# Editing a nanobody against a Streptomyces winged helix-turn-helix domain

Target, from a Streptomyces umbrinus winged helix-turn-helix domain-containing protein: MGQGRAAVLQALEDGGTTSEAARRAGVTSATVSEHVRILREAGLTASVRDRNTMLHVPTPLGLSLLTANRSGEVRRRGTESEEAVVC

Starting nanobody (VHH): QVQLQESGGGLVQAGGSLRLSCAASGGTSSPLAMAWFRQAPGKAREFAAGIIIVIGHTDYEDSVKGRFTISRDNAKNTMYLQMNSLKPEDTAVYYCAATDLKAGFDFGSEYDYDYWGKGTQVTVSS

The predicted pose of the binder on its target:
Amino acid sequence: MGQGRAAVLQALEDGGTTSEAARRAGVTSATVSEHVRILREAGLTASVRDRNTMLHVPTPLGLSLLTANRSGEVRRRGTESEEAVVC
Amino acid sequence: QVQLQESGGGLVQAGGSLRLSCAASGGTSSPLAMAWFRQAPGKAREFAAGIIIVIGHTDYEDSVKGRFTISRDNAKNTMYLQMNSLKPEDTAVYYCAATDLKAGFDFGSEYDYDYWGKGTQVTVSS
């Protein structure tokens, strides 16, 4: 995932409008709209209409990606401690 | 597929409270959104309250805002609707609804929810 797209996904961790994500990520709303389209097509976000507002939110998959990247928890690659699974 | 089971309906006097539960099971256990819809006699089914699961965003129909509270228990995979200060106008069948991943959907549109419970009757007497 490109750095700009990753920043937009991170800006949407708690959900937000296009303009809110733009402010959080330090990019234009047009840039956010482009990245949100790609993230949505990849199954990492969804766009939810709530009354007169369009909210972009992470899907469970998108949130899992954000949590894994942010936690500092290095999931043991199954290579060493999980070689039975790999095997 | 996701199966939804409502409980907690019943008869209550105006000014009283009820708590509805919706237990989700089967299929995926992580719907994108869940909601309560209600249908009063002779009327269309309408959105009452909803929650976007992954971020905890909630919204309410104006007529119930401040009186109804939607919540969830992640450990039990159960959504609740706490209904306080009930009025006769709240009399309806209450339905739990859920939807999985979509490109997009309208939070308040019943047609955008893929899974539905059978409903639980709430009757508020004067």
């Amino acid at each position: 995932m490109g750095q700009g797209r990753a920043a937009v996904l991170q800006a949407l961790e708690d959900g937000g409008t296009t303009s809110e994500a733009a402010r959080r990520a330090g990019v234009t709303s047009a840039t956010v709209s482009e990245h949100v389209r790609i993230l949505r097509e990849a199954g990492l976000t969804a766009s939810v209409r709530d009354r007169n507002t369009m909210l972009h939110v992470p899907t469970p998959l998108g949130l899992s990606l954000l949590t894994a990247n942010r936690s500092g928890e290095v999931r043991r690659r199954g290579t060493e401690s999980e070689e039975a699974v790999v095997c | 597929q996701v199966q939804l089971q409502e409980s907690g309906g019943g008869l209550v006097q105006a000014g009283g409270s009820l708590r509805l539960s919706c237990a989700a099971s089967g299929g995926t256990s992580s719907p994108l959104a869940m909601a309560w819809f209600r249908q009063a006699p002779g009327k269309a089914r309408e959105f009452a309250a909803g929650i976007i699961i992954v971020i905890g965003h909630t919204d309410y129909e104006d007529s119930v805002k401040g009186r109804f509270t939607i919540s969830r228990d992640n450990a039990k995979n159960t959504m609740y609707l706490q209904m306080n200060s009930l009025k006769p106008e709240d009399t309806a069948v209450y339905y739990c609804a859920a939807t999985d991943l979509k490109a997009g959907f309208d939070f308040g549109s019943e047609y955008d929810y893929d899974y539905w419970g059978k409903g639980t009757q709430v009757t508020v007497s004067s």

The site centres on a target strand running from Ala46 to Asp50, with Arg51 just beyond it. Arg40, the stretch from Leu55 to Pro60 and a loop bearing Asp14 and Gly15 complete the surface. The binder's CDR3 pairs with the strand through backbone hydrogen bonds, while CDR2 covers Val57 and Pro58 and reaches Asp50 and Arg51.

All structures here are modelled, and each verdict on binding is a prediction from the computed interface, not a measurement. Every variant is compared with the template, meaning the best design so far. Numbering is sequential along each chain and follows no antibody scheme.

## 1. G108E

This CDR3 edit gives a predicted loss. The binder's Gly108 only grazes target Arg49, whereas glutamate forms a salt bridge with Arg51 but also sits near Asp50. That repulsion, or the loss of glycine's flexibility, may outweigh the bridge.

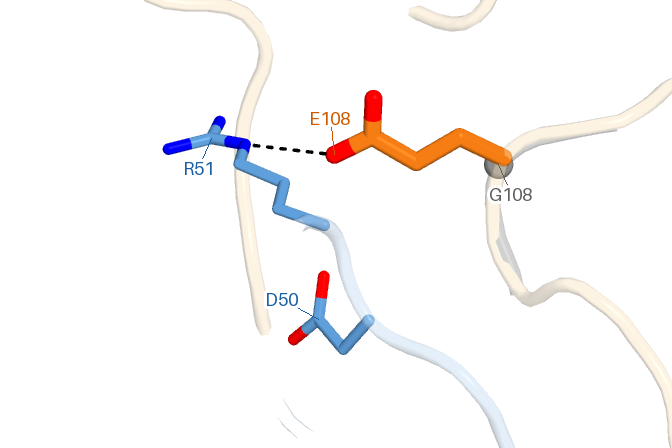
G108E near target Asp50 and Arg51, with the old side chain gray, the new one orange and target residues blue. Here and below, any dashes link polar atoms that lie close in one sampled model; only those that persist from model to model count as bonds in the text.

## 2. H57R/D59R/F107E

The predicted effect is strongly negative. In CDR2, position 57 loses its hydrogen bond to target Asp50, and position 59 its salt bridge with Arg51. In CDR3, Glu107 keeps the backbone bond to Arg49 but gives up phenylalanine's packing on Val48 and Asp50. Framework Tyr60 also lets go of Arg51, so the damage could have several sources.

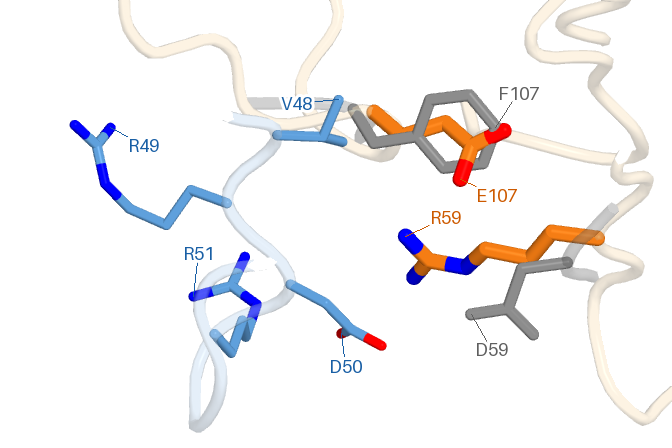
F107E and D59R beside target Val48, Arg49, Asp50 and Arg51.

## 3. P31I/A103P/F105Y

These edits bring a predicted gain and become the template. In CDR1, Ile31 brushes target Pro60, where proline had no steady contact. In CDR3, Pro103 still lies against Arg40 and Tyr105 against Val48, with their backbone bonds to the strand intact. Proline may stiffen the loop in its bound shape, but the contacts hardly change and no edit can be singled out.

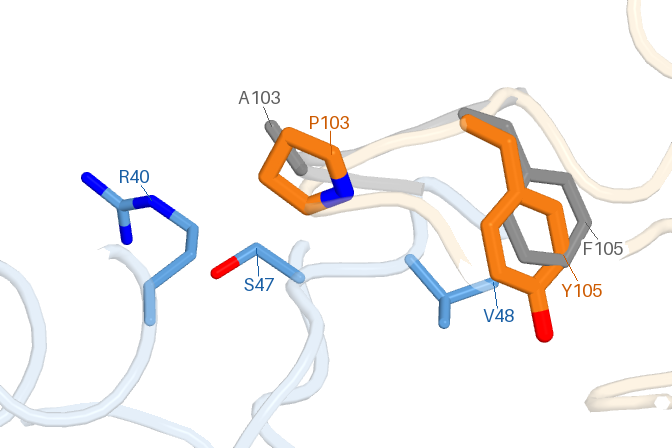
F105Y and A103P with target Arg40, Ser47 and Val48.

## 4. D59W/D106Y

A large predicted loss follows. Binder Trp59 packs on target Val48 and Asp50 and hydrogen-bonds to Asp50, but the Arg51 salt bridge is gone. Tyr106 rests on Arg49 as aspartate did. Binder His57 and Pro103 lose their hydrogen bonds to Asp50 and Ser47, suggesting that the added bulk shifts the loops.

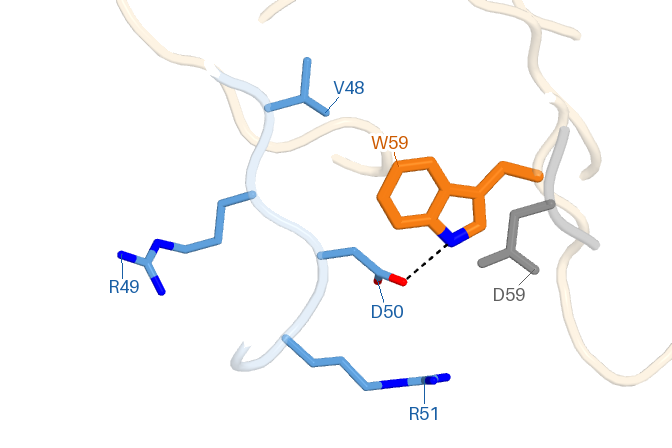
D59W against target Val48, Arg49, Asp50 and Arg51.

## 5. L32G/Y105E

Here the predicted loss is large. Glycine removes the packing of CDR1 Leu32 on target Thr59. Binder Glu105 keeps tyrosine's backbone bond to Arg49 but loses both the Ser47 bond and the Val48 packing. Pro103 and Leu101 lose contacts too, as though side-chain packing helps hold CDR3 along the strand.

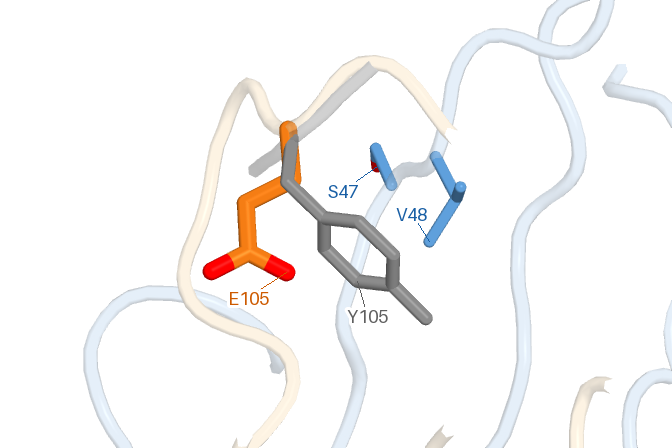
Y105E next to target Ser47 and Val48.

## 6. G104E

The predicted effect is positive, and the edit is carried forward. The binder's Gly104 merely skims target Ser47, while glutamate reaches Arg40, packing against it and forming a salt bridge. This edit alone accounts for the gain, plausibly by placing an acid near a basic residue.

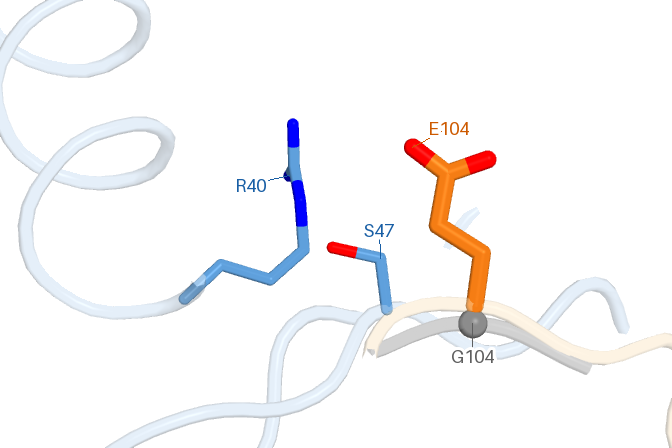
G104E with target Arg40 and Ser47.

## 7. E104G/D106H/G108R

This combination yields a predicted loss. Restoring binder Gly104 removes the contact with target Arg40, undoing a known predicted gain. His106 stays on Arg49 but lacks aspartate's negative charge, and Arg108 presses a positive charge against Arg51. All three edits plausibly suit this arginine-rich surface less well.

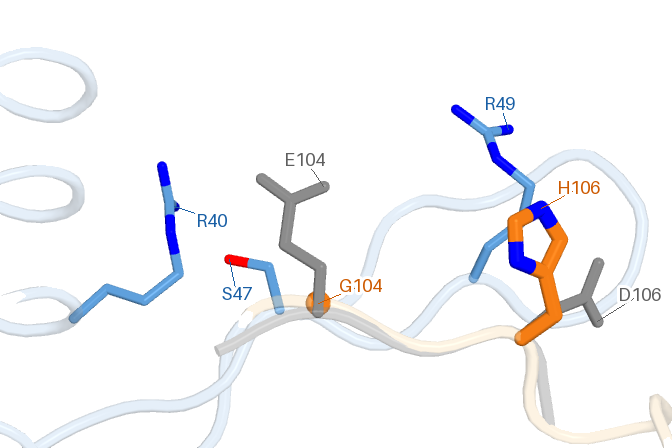
E104G and D106H near target Arg40, Ser47 and Arg49.

## 8. I55V/P103L/D106N

The result is a predicted loss. In CDR2, the shorter Val55 keeps target Asp14, Val57 and Pro58 but no longer reaches Gly15. Binder Leu103 and Asn106 retain their predecessors' contacts, so any cost there may come from losing proline's rigidity or the negative charge beside Arg49.

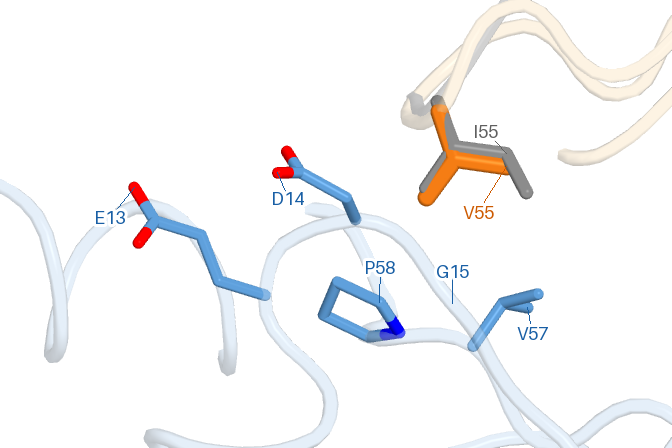
I55V among target Glu13, Asp14, Gly15, Val57 and Pro58.

## 9. Y105F/F107N

The predicted effect is negative. Binder Phe105 makes the same contacts as tyrosine. Asn107 keeps target Val48 and the Arg49 backbone bond, but neither it nor binder Asp59 now packs on Asp50. Thinner packing there may matter, though the missing tyrosine hydroxyl could also contribute.

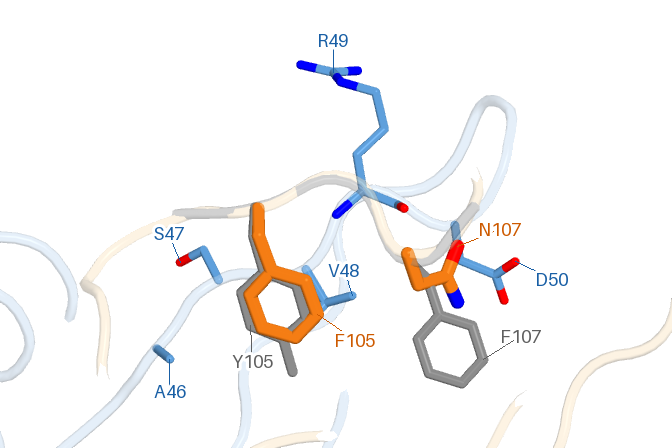
Y105F and F107N along the target strand from Ala46 to Asp50.

## 10. I52L/F107L

This pair earns a predicted gain and becomes the template. In CDR2, Leu52 keeps target Val48 but leaves Val57. Binder Leu107 gives up Val48 while holding Asp50 and the Arg49 backbone bond, and binder Val54 gains Thr59. Since both edited residues touch less, the benefit may lie in how the loops settle.

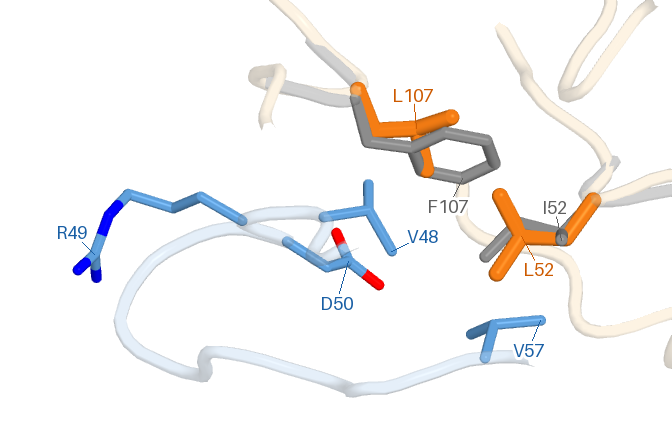
F107L and I52L around target Val48, Arg49, Asp50 and Val57.

## 11. L32D/D59L

These edits produce a large predicted loss. Binder Asp32 lies on target Pro60 instead of leucine's partner, Thr59. Leu59 scarcely meets Asp50 and cannot form aspartate's salt bridge with Arg51. Binder Tyr60 loses its Arg51 bond and Val54 slips off Pro58 and Thr59, which new packing by Ile55 and Leu101 apparently cannot offset.

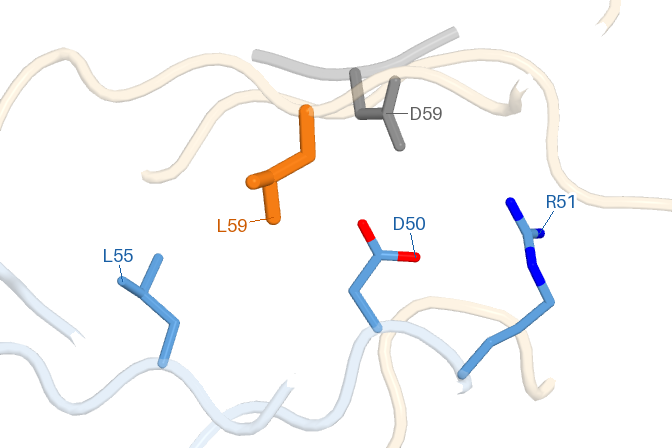
D59L near target Asp50, Arg51 and Leu55.

## 12. L101N/P103T/L107N

The variant shows a predicted loss. In CDR3, Asn101 gives up leucine's contact with target Thr59, while Thr103 preserves proline's contacts. Asn107 adds Val48 to leucine's partners, though binder Asp59 stops packing on Asp50. A looser, more polar loop is one possible explanation.

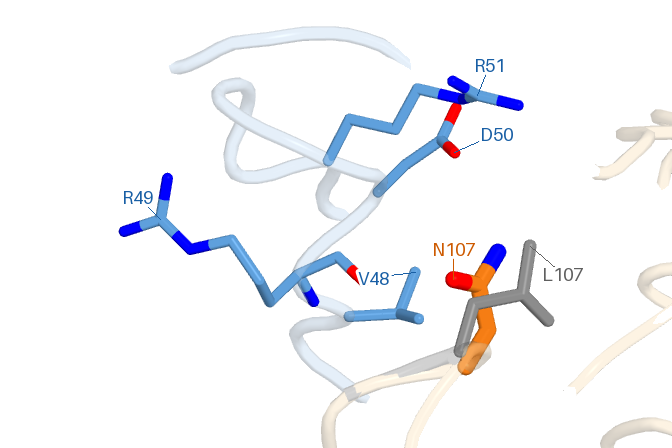
L107N beside target Val48, Arg49, Asp50 and Arg51.

## 13. L52I/L101I/L107F

The predicted effect is negative. Restoring binder Ile52 and Phe107 recovers their contacts with target Val57 and Val48, and Ile101 reaches Pro60 as well as Thr59. However, binder Leu32 comes off Thr59, and Val54 off Pro58 and Thr59. As variant 10 also suggests, extra contact at the edited positions may cost fit elsewhere.

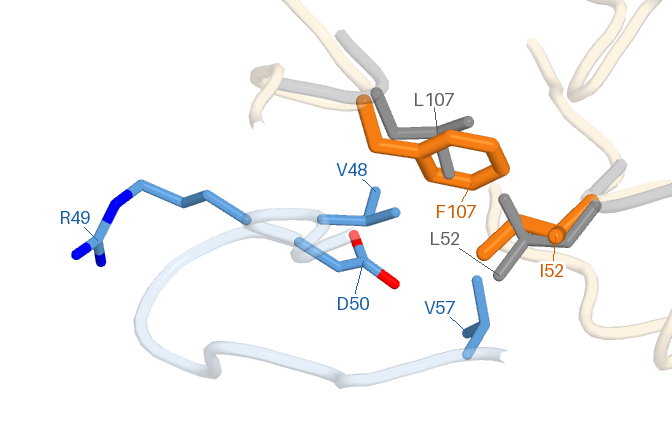
L107F and L52I with target Val48, Arg49, Asp50 and Val57.

## 14. L32Q/P103L

A predicted loss results. Binder Gln32 trades leucine's packing on target Thr59 for glancing contacts with Ala46, Thr59 and Pro60, and Val54 also leaves Thr59. Leu103 keeps proline's contacts and adds Gly43, which seems too little to compensate.

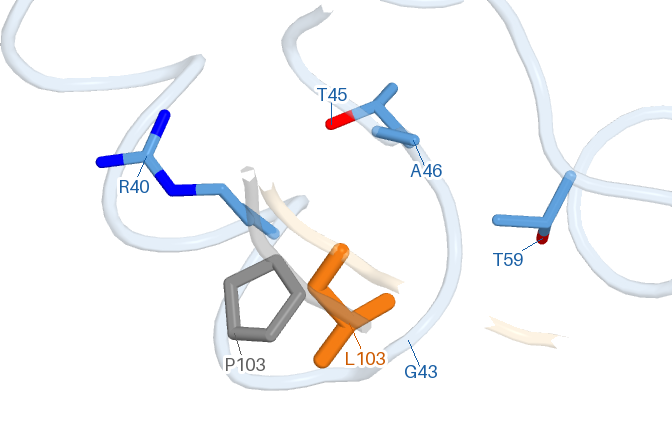
P103L amid target Arg40, Gly43, Thr45, Ala46 and Thr59.

## 15. I55Y/Y105L

The predicted effect is sharply negative. Binder Tyr55 loses target Gly15 but packs on Pro58 and hydrogen-bonds to its backbone, while Leu105 retains tyrosine's contacts. Binder Val54 loses Pro58 and Thr59, and Leu32 loses Thr59. The ring at 55 may displace its neighbours, or leucine may cover Val48 less well than an aromatic residue.

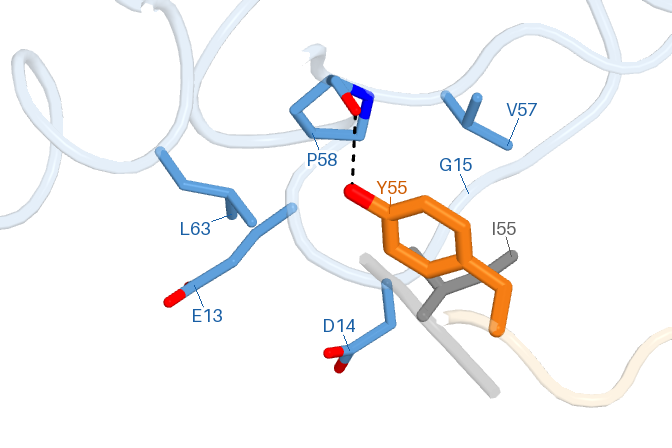
I55Y among target Glu13, Asp14, Gly15, Val57, Pro58 and Leu63.

## 16. P103L/Y105F/D106N

Together these give a predicted loss. All three binder positions keep their contacts with target Arg40 and the strand, and only the packing of binder Val54 on Thr59 disappears. The contacts explain little here; rigidity, the hydroxyl or the charge could each matter.

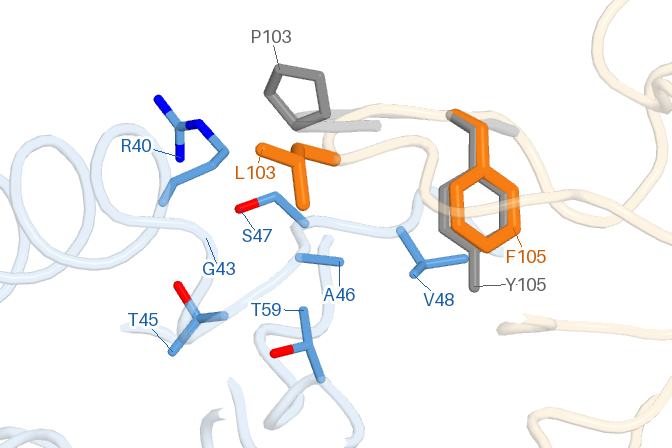
Y105F and P103L with target Arg40, Gly43, Thr45 to Val48, and Thr59.

## 17. L101N/Y111D

The predicted effect is about neutral, so the template stays. Binder Asn101 only brushes target Thr59, where leucine packed, and CDR3 position 111 has no steady contact before or after. Leu101 thus looks dispensable, unless Asp111 masks a cost, which points to the other edits as the likelier trouble in variant 12.

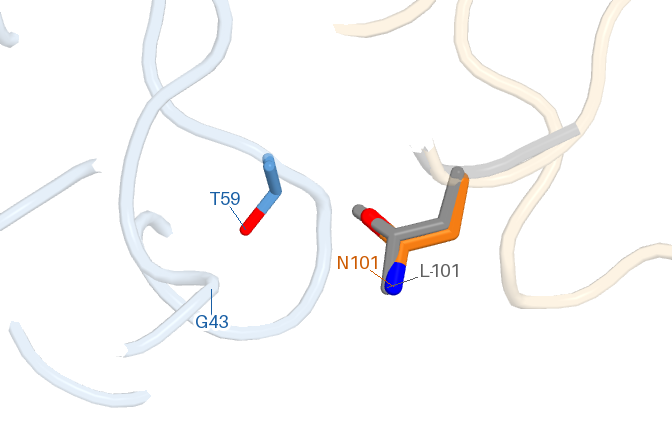
L101N near target Gly43 and Thr59.

## The overall best design

Variant 10 is the best, carrying P31I/I52L/A103P/G104E/F105Y/F107L for a large predicted gain over the start.

Final sequence: QVQLQESGGGLVQAGGSLRLSCAASGGTSSILAMAWFRQAPGKAREFAAGILIVIGHTDYEDSVKGRFTISRDNAKNTMYLQMNSLKPEDTAVYYCAATDLKPEYDLGSEYDYDYWGKGTQVTVSS

Its interface is modelled with confidence. Binder Glu104 here packs on target Ser47 and Met54, so the Arg40 salt bridge of variant 6 may not be the whole reason for its benefit.

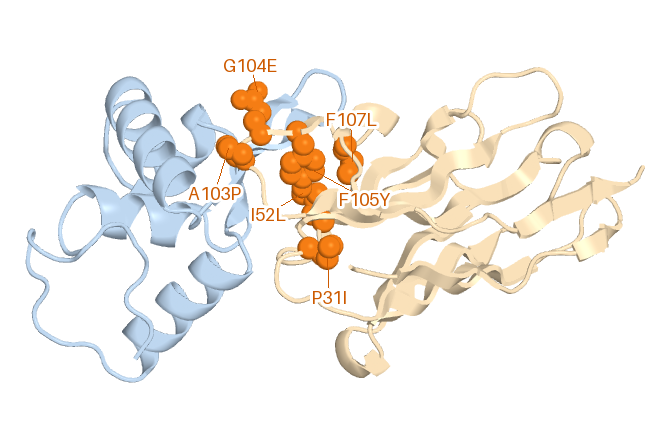
The final complex, with the target pale blue, the binder pale orange and the changed side chains as orange spheres.

## What this target wants

The predictions favor a CDR3 whose residues 103, 105 and 107 pair by their backbones with target Ser47 and Arg49. The preferred side chains are proline at 103, glutamate at 104, tyrosine at 105 over Val48, aspartate at 106 beside Arg49, and leucine at 107 together with Leu52. Only Glu104 shows its benefit in isolation, so the rest are inferences from combined edits.

At target Asp50 and Arg51, the predictions favor keeping binder His57 and Asp59, supported by framework Tyr60 and Asp62. Every variant replacing Asp59 has a large predicted loss, though always alongside other edits. Across the target's Val57 to Pro60 stretch, they favor moderately sized hydrophobic residues: the binder's Leu32, Val54 and Ile55.

They disfavor a charge of either sign at 108, polar residues at 107, non-aromatic residues at 105, and glycine or polar residues at 32. Be wary, too, of bulk at 55 or 59, where new contacts come with the loss of existing ones nearby.